An exposed phenylalanine lies among the strands of this site on an inclusion body protein from Bradyrhizobium ivorense, with valines, leucines and several acidic residues nearby.

Target sequence: MGTVDALIVVDTEGALSSGSAVDNSFLVDNNGYLGSWNEGTPTLNTVVQDGQVANWSVTPVSATGQVSITGFSGQMISTSVCKPAPQVGNPDVWSGRIESHGQFASFSYTIALSIGGRPMTLNSFIKVV

Starting minibinder, 63 residues: MVEVRSLQELMEVYAEALRTGKKERVRVPDDLSPERRKRILELFIILSPFFPEDVEVTLEYRR

Predicted starting complex, target first:
């Protein structure tokens, strides 16, 4: 049983100047399917399987930028399909096990970020196969 | 080989390489400011551990 790693890359200077994390962020994963945040498209669909552990992390493009994940919400959480929490021993990484309850569907979620101390959000999806 | 002038364009190259399974070569042109070229390289360095061998970035002068 493997892991799926999702990385949120944030142009923090652009996000702070525009007020928009959506327009200044790129979501990628290492599961080889949908790997980028498309302008005008609100979502990355990270392909997952029931029982996998998904890991989320965030990094600024510029090393002097500051960004962190502050929480997760949305359908993925309210249905208990995945409830990411800070990883023990590595709290900059948020981890959760996929528990699809027998459903092969897309589940939406919202990532709360702190970008330079300002709260901003991103929206994405997982697709359980 | 494709020319990349922005962070978004580099992400589009990665997305295409992932979709096709083919390695891409990227050139960052010399008419961008040093700061803009640096940011593109920084993004490449961040992404390369995730997708080793999917994209090769070259800082080349236009020919």
């Amino acid at each position: 049983m493997g892991t799926v790693d999702a990385l949120i890359v944030v142009d923090t200077e652009g996000a702070l100047s525009s007020g928009s994390a959506v327009d200044n962020s790129f979501l990628v994963d290492n599961n080889g399917y949908l790997g980028s945040w498309n302008e005008g498209t609100p979502t990355l669909n990270t392909v997952v399987q029931d029982g996998q552990v998904a890991n989320w992390s965030v990094t600024p493009v510029s090393a002097t930028g500051q960004v962190s994940i502050t929480g997760f919400s949305g359908q993925m959480i309210s249905t208990s399909v995945c409830k990411p929490a800070p990883q023990v021993g590595n709290p900059d990484v948020w981890s959760g096990r996929i528990e699809s309850h027998g459903q092969f569907a897309s589940f939406s979620y919202t990532i709360a970020l702190s970008i330079g101390g300002r709260p901003m959000t991103l929206n994405s999806f997982i697709k359980v196969v | 080989m494709v020319e990349v002038r922005s962070l978004q364009e580099l992400m589009e190259v990665y997305a295409e390489a992932l979709r096709t399974g083919k390695k891409e070569r990227v050139r960052v042109p010399d008419d961008l400011s040093p700061e803009r070229r640096k940011r593109i390289l920084e993004l490449f360095i961040i992404l390369s551990p995730f997708f080793p061998e999917d994209v090769e970035v070259t800082l080349e002068y236009r020919r």

Every structure here, and every gain, loss or tie, is a computed estimate rather than a measurement.

The binder's first helix lays L7 and M11 against that phenylalanine, target F26. Its second helix contributes R39, L43, I46 and F50, followed by F51 in a loop. Each variant is made from the parent, the best design so far, and compared with it.

Binding-wise, the R39E and F50K variant is predicted to be severely impaired. Binder R39 had a salt bridge with target D11, and F50 covered target D5, L7, V28, D29 and N30. No reliable pose emerges, and either swap could be responsible.

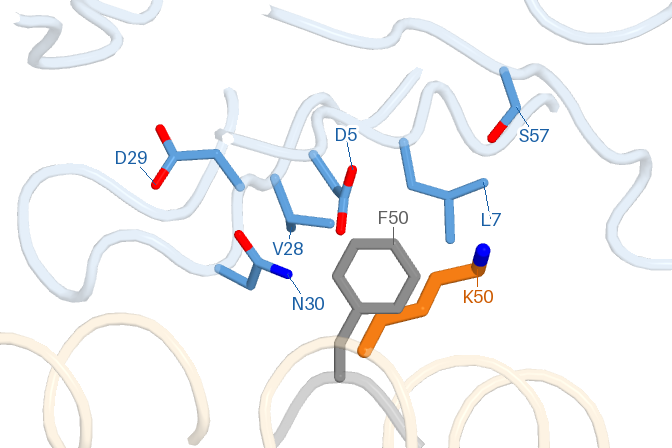
F50K overlaid on the parent's pose near target L7 and V28, with the old side chain gray, the new orange and target residues blue. In every panel, a dashed line is a polar contact in that particular model; only those that persist from model to model count as bonds in the text.

Introduce R39T, L43I and I46R, and modelled binding declines. The binder shifts: T39 trades the salt bridge for target V61, I43 keeps target V9, and R46 only grazes the surface where isoleucine rested on target T59 and V61. Charged arginine may suit that patch poorly.

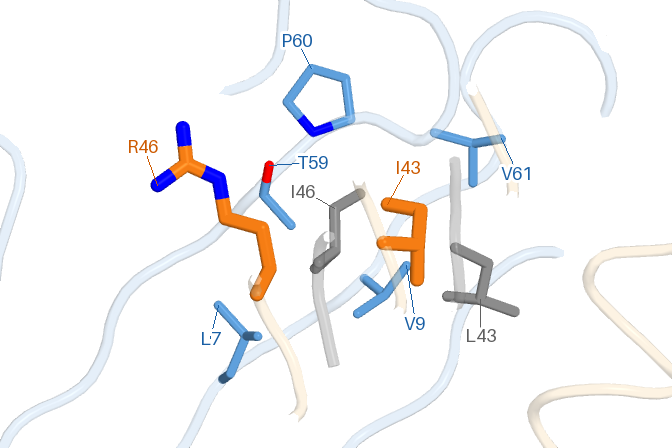
I46R and L43I beside target V9, T59 and V61.

With L7Q and M11R, much of the predicted affinity is lost. Both greasy side chains on target F26 become polar, and the binder finds no dependable placement, perhaps because the ring needs some nonpolar cover.

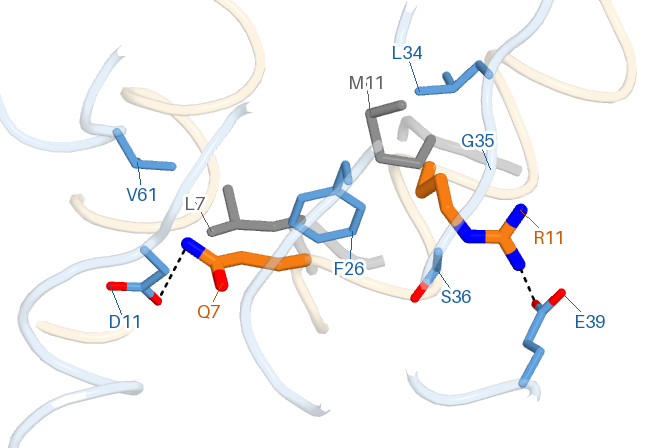
M11R and L7Q around target D11, F26 and V61.

Modelling suggests that R39D gains affinity, making it the parent. The salt bridge to target D11 disappears, and the shorter aspartate rests on target V61. These contacts do not explain why giving up a charge pair helps.

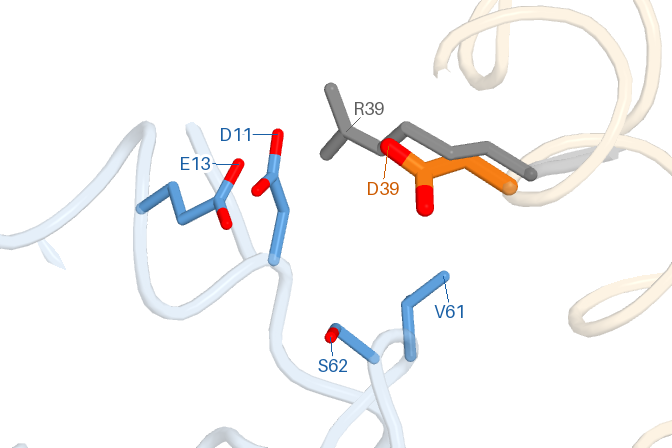
R39D near target D11, E13 and V61.

Q8K versus the parent: about equivalent in predicted binding. Glutamine only brushed target F26, while lysine hydrogen-bonds to the backbone of target D23. Such a bond may merely replace one with water, and the swap is not kept.

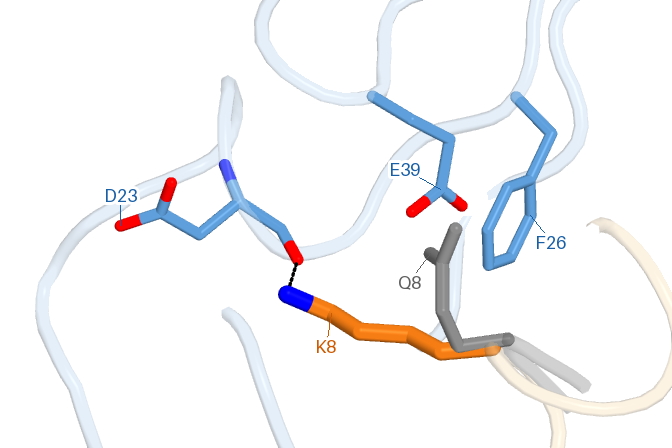
Q8K with target D23 and F26.

For Q8M, D39N and I46L, the predicted call is sharply reduced binding. M8 reaches target F26, N39 skims target E13 and V61, and L46 exchanges target V9 for V61. The pose moves and binder L7 leaves F26, so even mild-looking swaps can rearrange an interface.

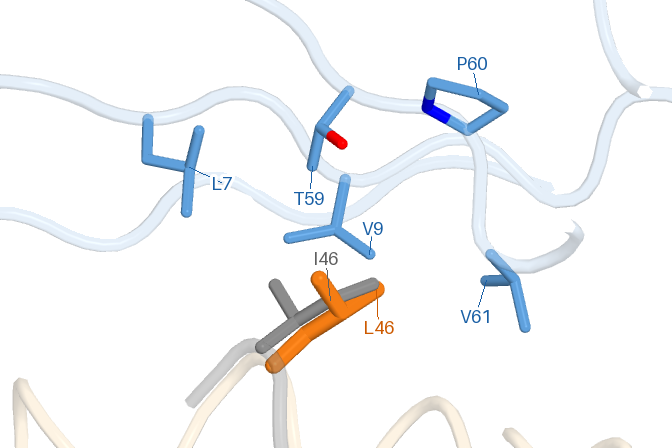
I46L among target V9, T59 and V61.

The M11N, F50W and F51H variant is essentially unchanged in computed binding and is set aside. In a shifted pose, N11 still meets target F26, W50 retains all of phenylalanine's partners, and position 51 moves from target V28 to W37. A larger ring at 50 seems tolerable in this combination.

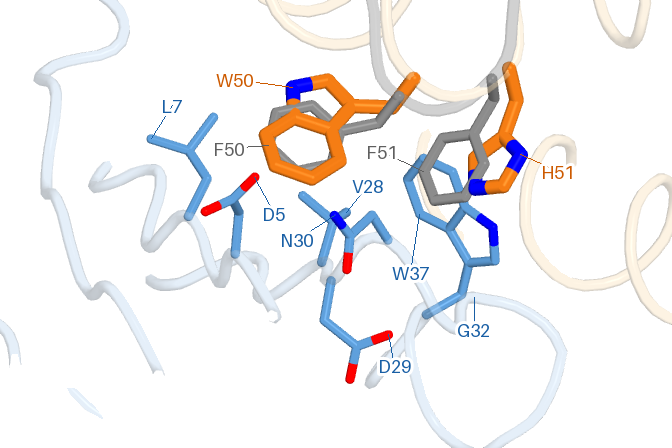
F50W and F51H near target V28, N30 and W37.

Introduce L7F, F50Y and F51Y, and you get a steep predicted decline. F7 and Y50 add partners, but Y51 lets go of target V28, and binder I46 slides off target V9 and T59. The extra bulk may displace the second helix.

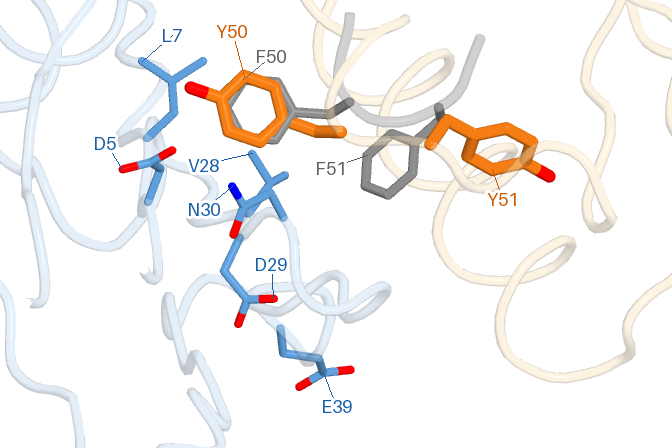
F50Y and F51Y beside target L7, V28 and D29.

As a result of Q8E, M11H and E42K, expected affinity falls heavily. Binder Q8 and E42 were marginal contacts, whereas M11 lay on target F26 and G40. Losing methionine may matter, but the earlier tie included M11N, and without a trustworthy pose the cause stays open.

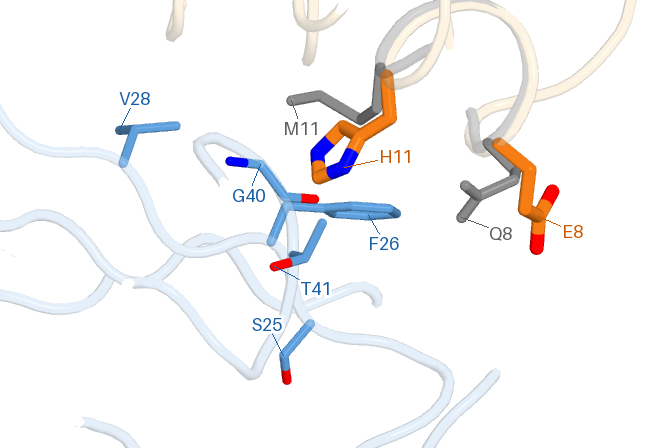
M11H and Q8E overlaid on the parent's pose near target F26 and G40.

With A17H, modelling suggests the binder roughly retains its affinity. Alanine had no lasting contact, and histidine hydrogen-bonds to target Y33. Again an added polar contact brings no clear benefit, and the parent stays.

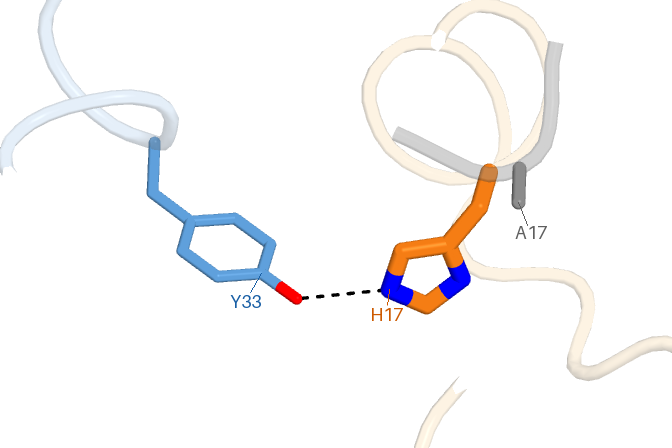
A17H and target Y33.

L7K versus the parent: far weaker by prediction, with no credible pose. Leucine sat against target D11, F26 and V61. Although lysine might pair with the aspartate, burying its charge beside the other two probably costs more. This single swap shows that binder position 7 matters in its own right.

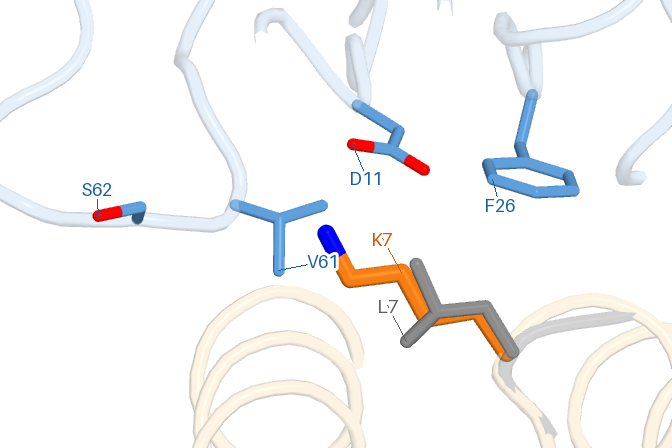
L7K overlaid on the parent's pose among target D11, F26 and V61.

The prediction for L7I, M11Q and D39E is greatly reduced binding. Binder Q11 and E39 keep target F26 and V61 respectively, but I7 exchanges target D11 and F26 for W37. As the binder shifts, its I46 and F51 lose their partners. Isoleucine branches closer to the backbone than leucine and may fit differently, though its effect is not isolated.

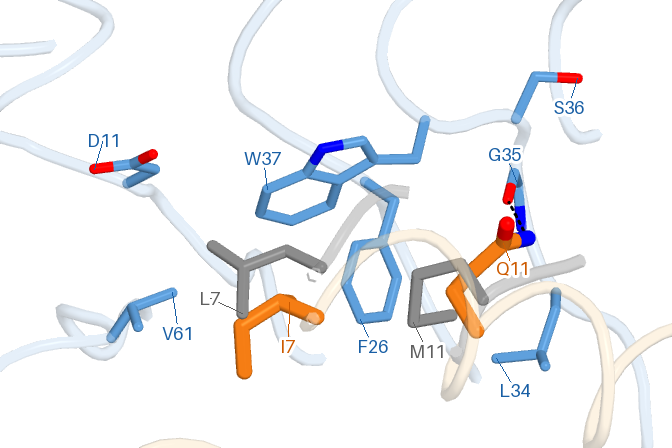
M11Q and L7I near target F26, W37 and V61.

In modelled binding, the E24Q and E42N variant is improved, and both swaps join R39D in the parent. Binder E42 hardly reached target V61, whereas asparagine nestles against it and hydrogen-bonds to its backbone. Position 24 has no steady contact either way, so N42 is the likelier, though unproven, contributor.

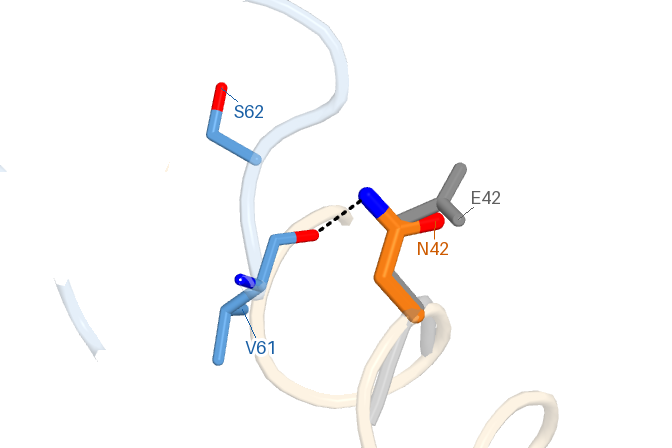
E42N beside target V61 and S62.

Bring in L43Q and L47A, and predicted binding drops steeply, leaving no reliable pose. These leucines covered target V9 and V28. Making one polar and shortening the other plausibly strips the second helix of hydrophobic support.

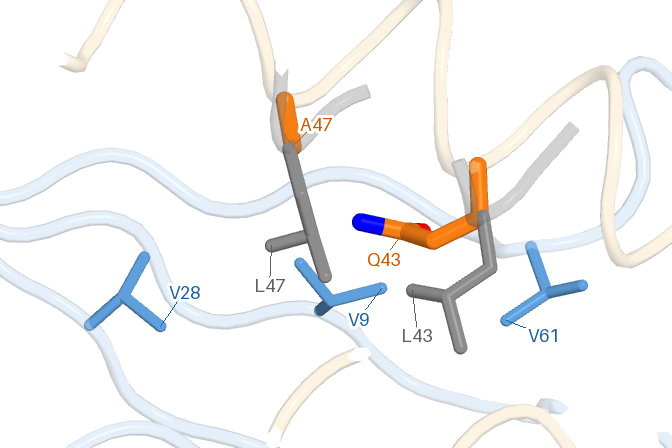
L43Q and L47A with target V9 and V28.

Through L47E and F51W, a great deal of computed affinity is lost. Both original residues touched target V28, and F51 also met target E39. The variant cannot be placed with confidence; a carboxylate against valine, an oversized ring, or both could be the cause.

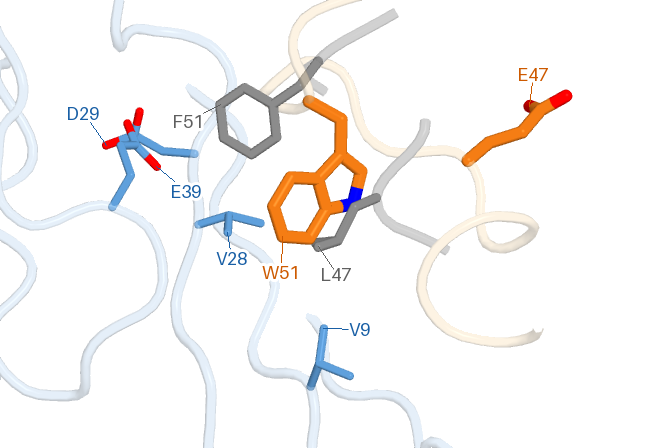
F51W and L47E overlaid on the parent's pose near target V28 and E39.

Upon D39V, F50L and F51H, modelling suggests a large loss of affinity. V39 scarcely reaches target V61, L50 keeps only target V28 while releasing L7, D29 and N30, and H51 turns to target L34. Leucine probably cannot span what a flat ring does, although the other swaps may share the blame.

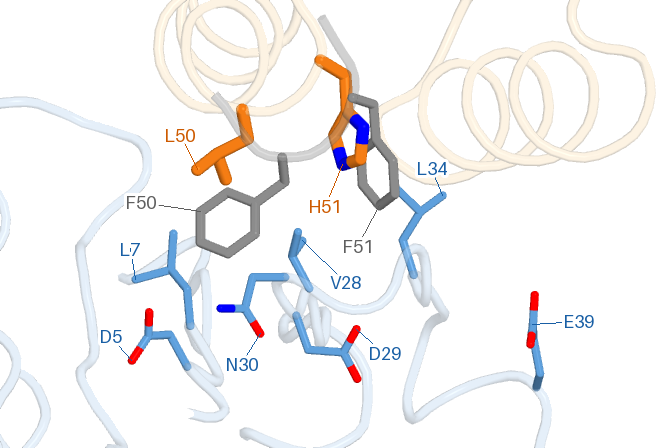
F50L and F51H near target V28, N30 and L34.

L7F, D39S and L43A versus the parent: much weaker in the model. F7 adds target V9, but binder A43 and I46 both lose it, and S39 and N42 loosen against target V61. In both variants carrying F7, the ring reaches V9 as I46 leaves, hinting at competition for space.

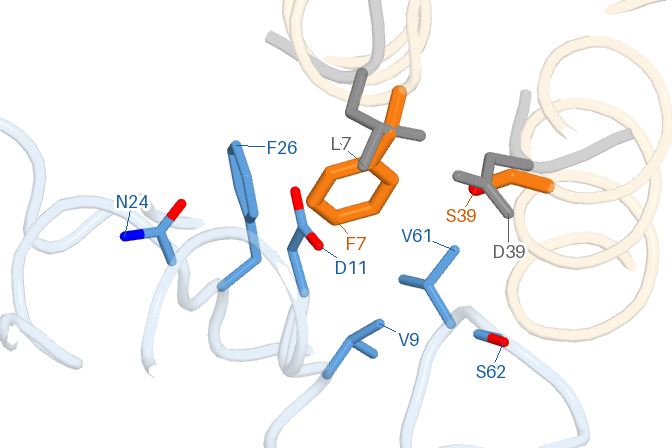
L7F and D39S among target V9, F26 and V61.

For A15K, D54R and E56D, the predicted call is greatly enhanced binding, and all three are kept. Where alanine had no steady contact, K15 forms a salt bridge with target E39. Binder M11 and Y14 settle on target L34, although binder E12 nears the like-charged target E39, L18 leaves that residue, and L43 leaves target V9. Positions 54 and 56 make no lasting contact, so the salt bridge is the most plausible explanation, though it is not tested alone.

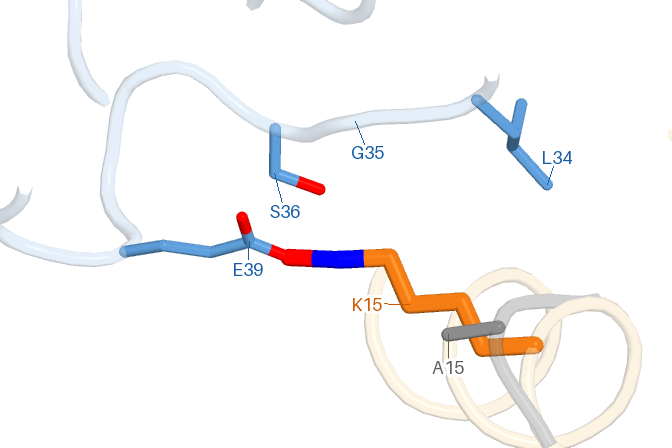
A15K near target L34 and E39.

This variant is the best overall, carrying A15K, E24Q, R39D, E42N, D54R and E56D, and is predicted to bind far better than the start.

Final sequence: MVEVRSLQELMEVYKEALRTGKKQRVRVPDDLSPERRKDILNLFIILSPFFPERVDVTLEYRR

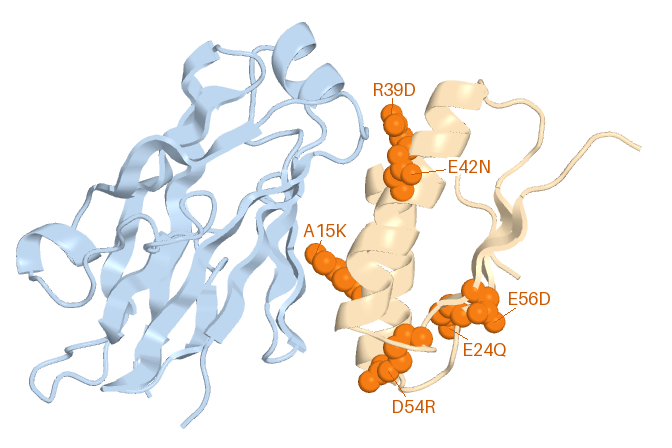
The final complex, target pale blue and binder pale orange, with side chains that differ from the start as orange spheres.

The predictions favor a hydrophobic center of well-matched side chains. On the first helix, that means leucine at 7 against target D11 and V61, methionine at 11 on target F26, and Y14 and L18 on target L34. Further along, it means isoleucine at 46 on target V9 and T59, leucines at 43 and 47, and aromatic rings at 50 and 51 around target V28.

At the edges, they favor lysine at 15 facing target E39, asparagine at 42 for the backbone of target V61, and aspartate at 39 despite its acidic neighbors. They disfavor lysine at 7 and, judging from combined swaps, extra bulk there, charge at 46, 47 or 50, and shrinking the central side chains. An added peripheral hydrogen bond does not by itself promise better predicted binding.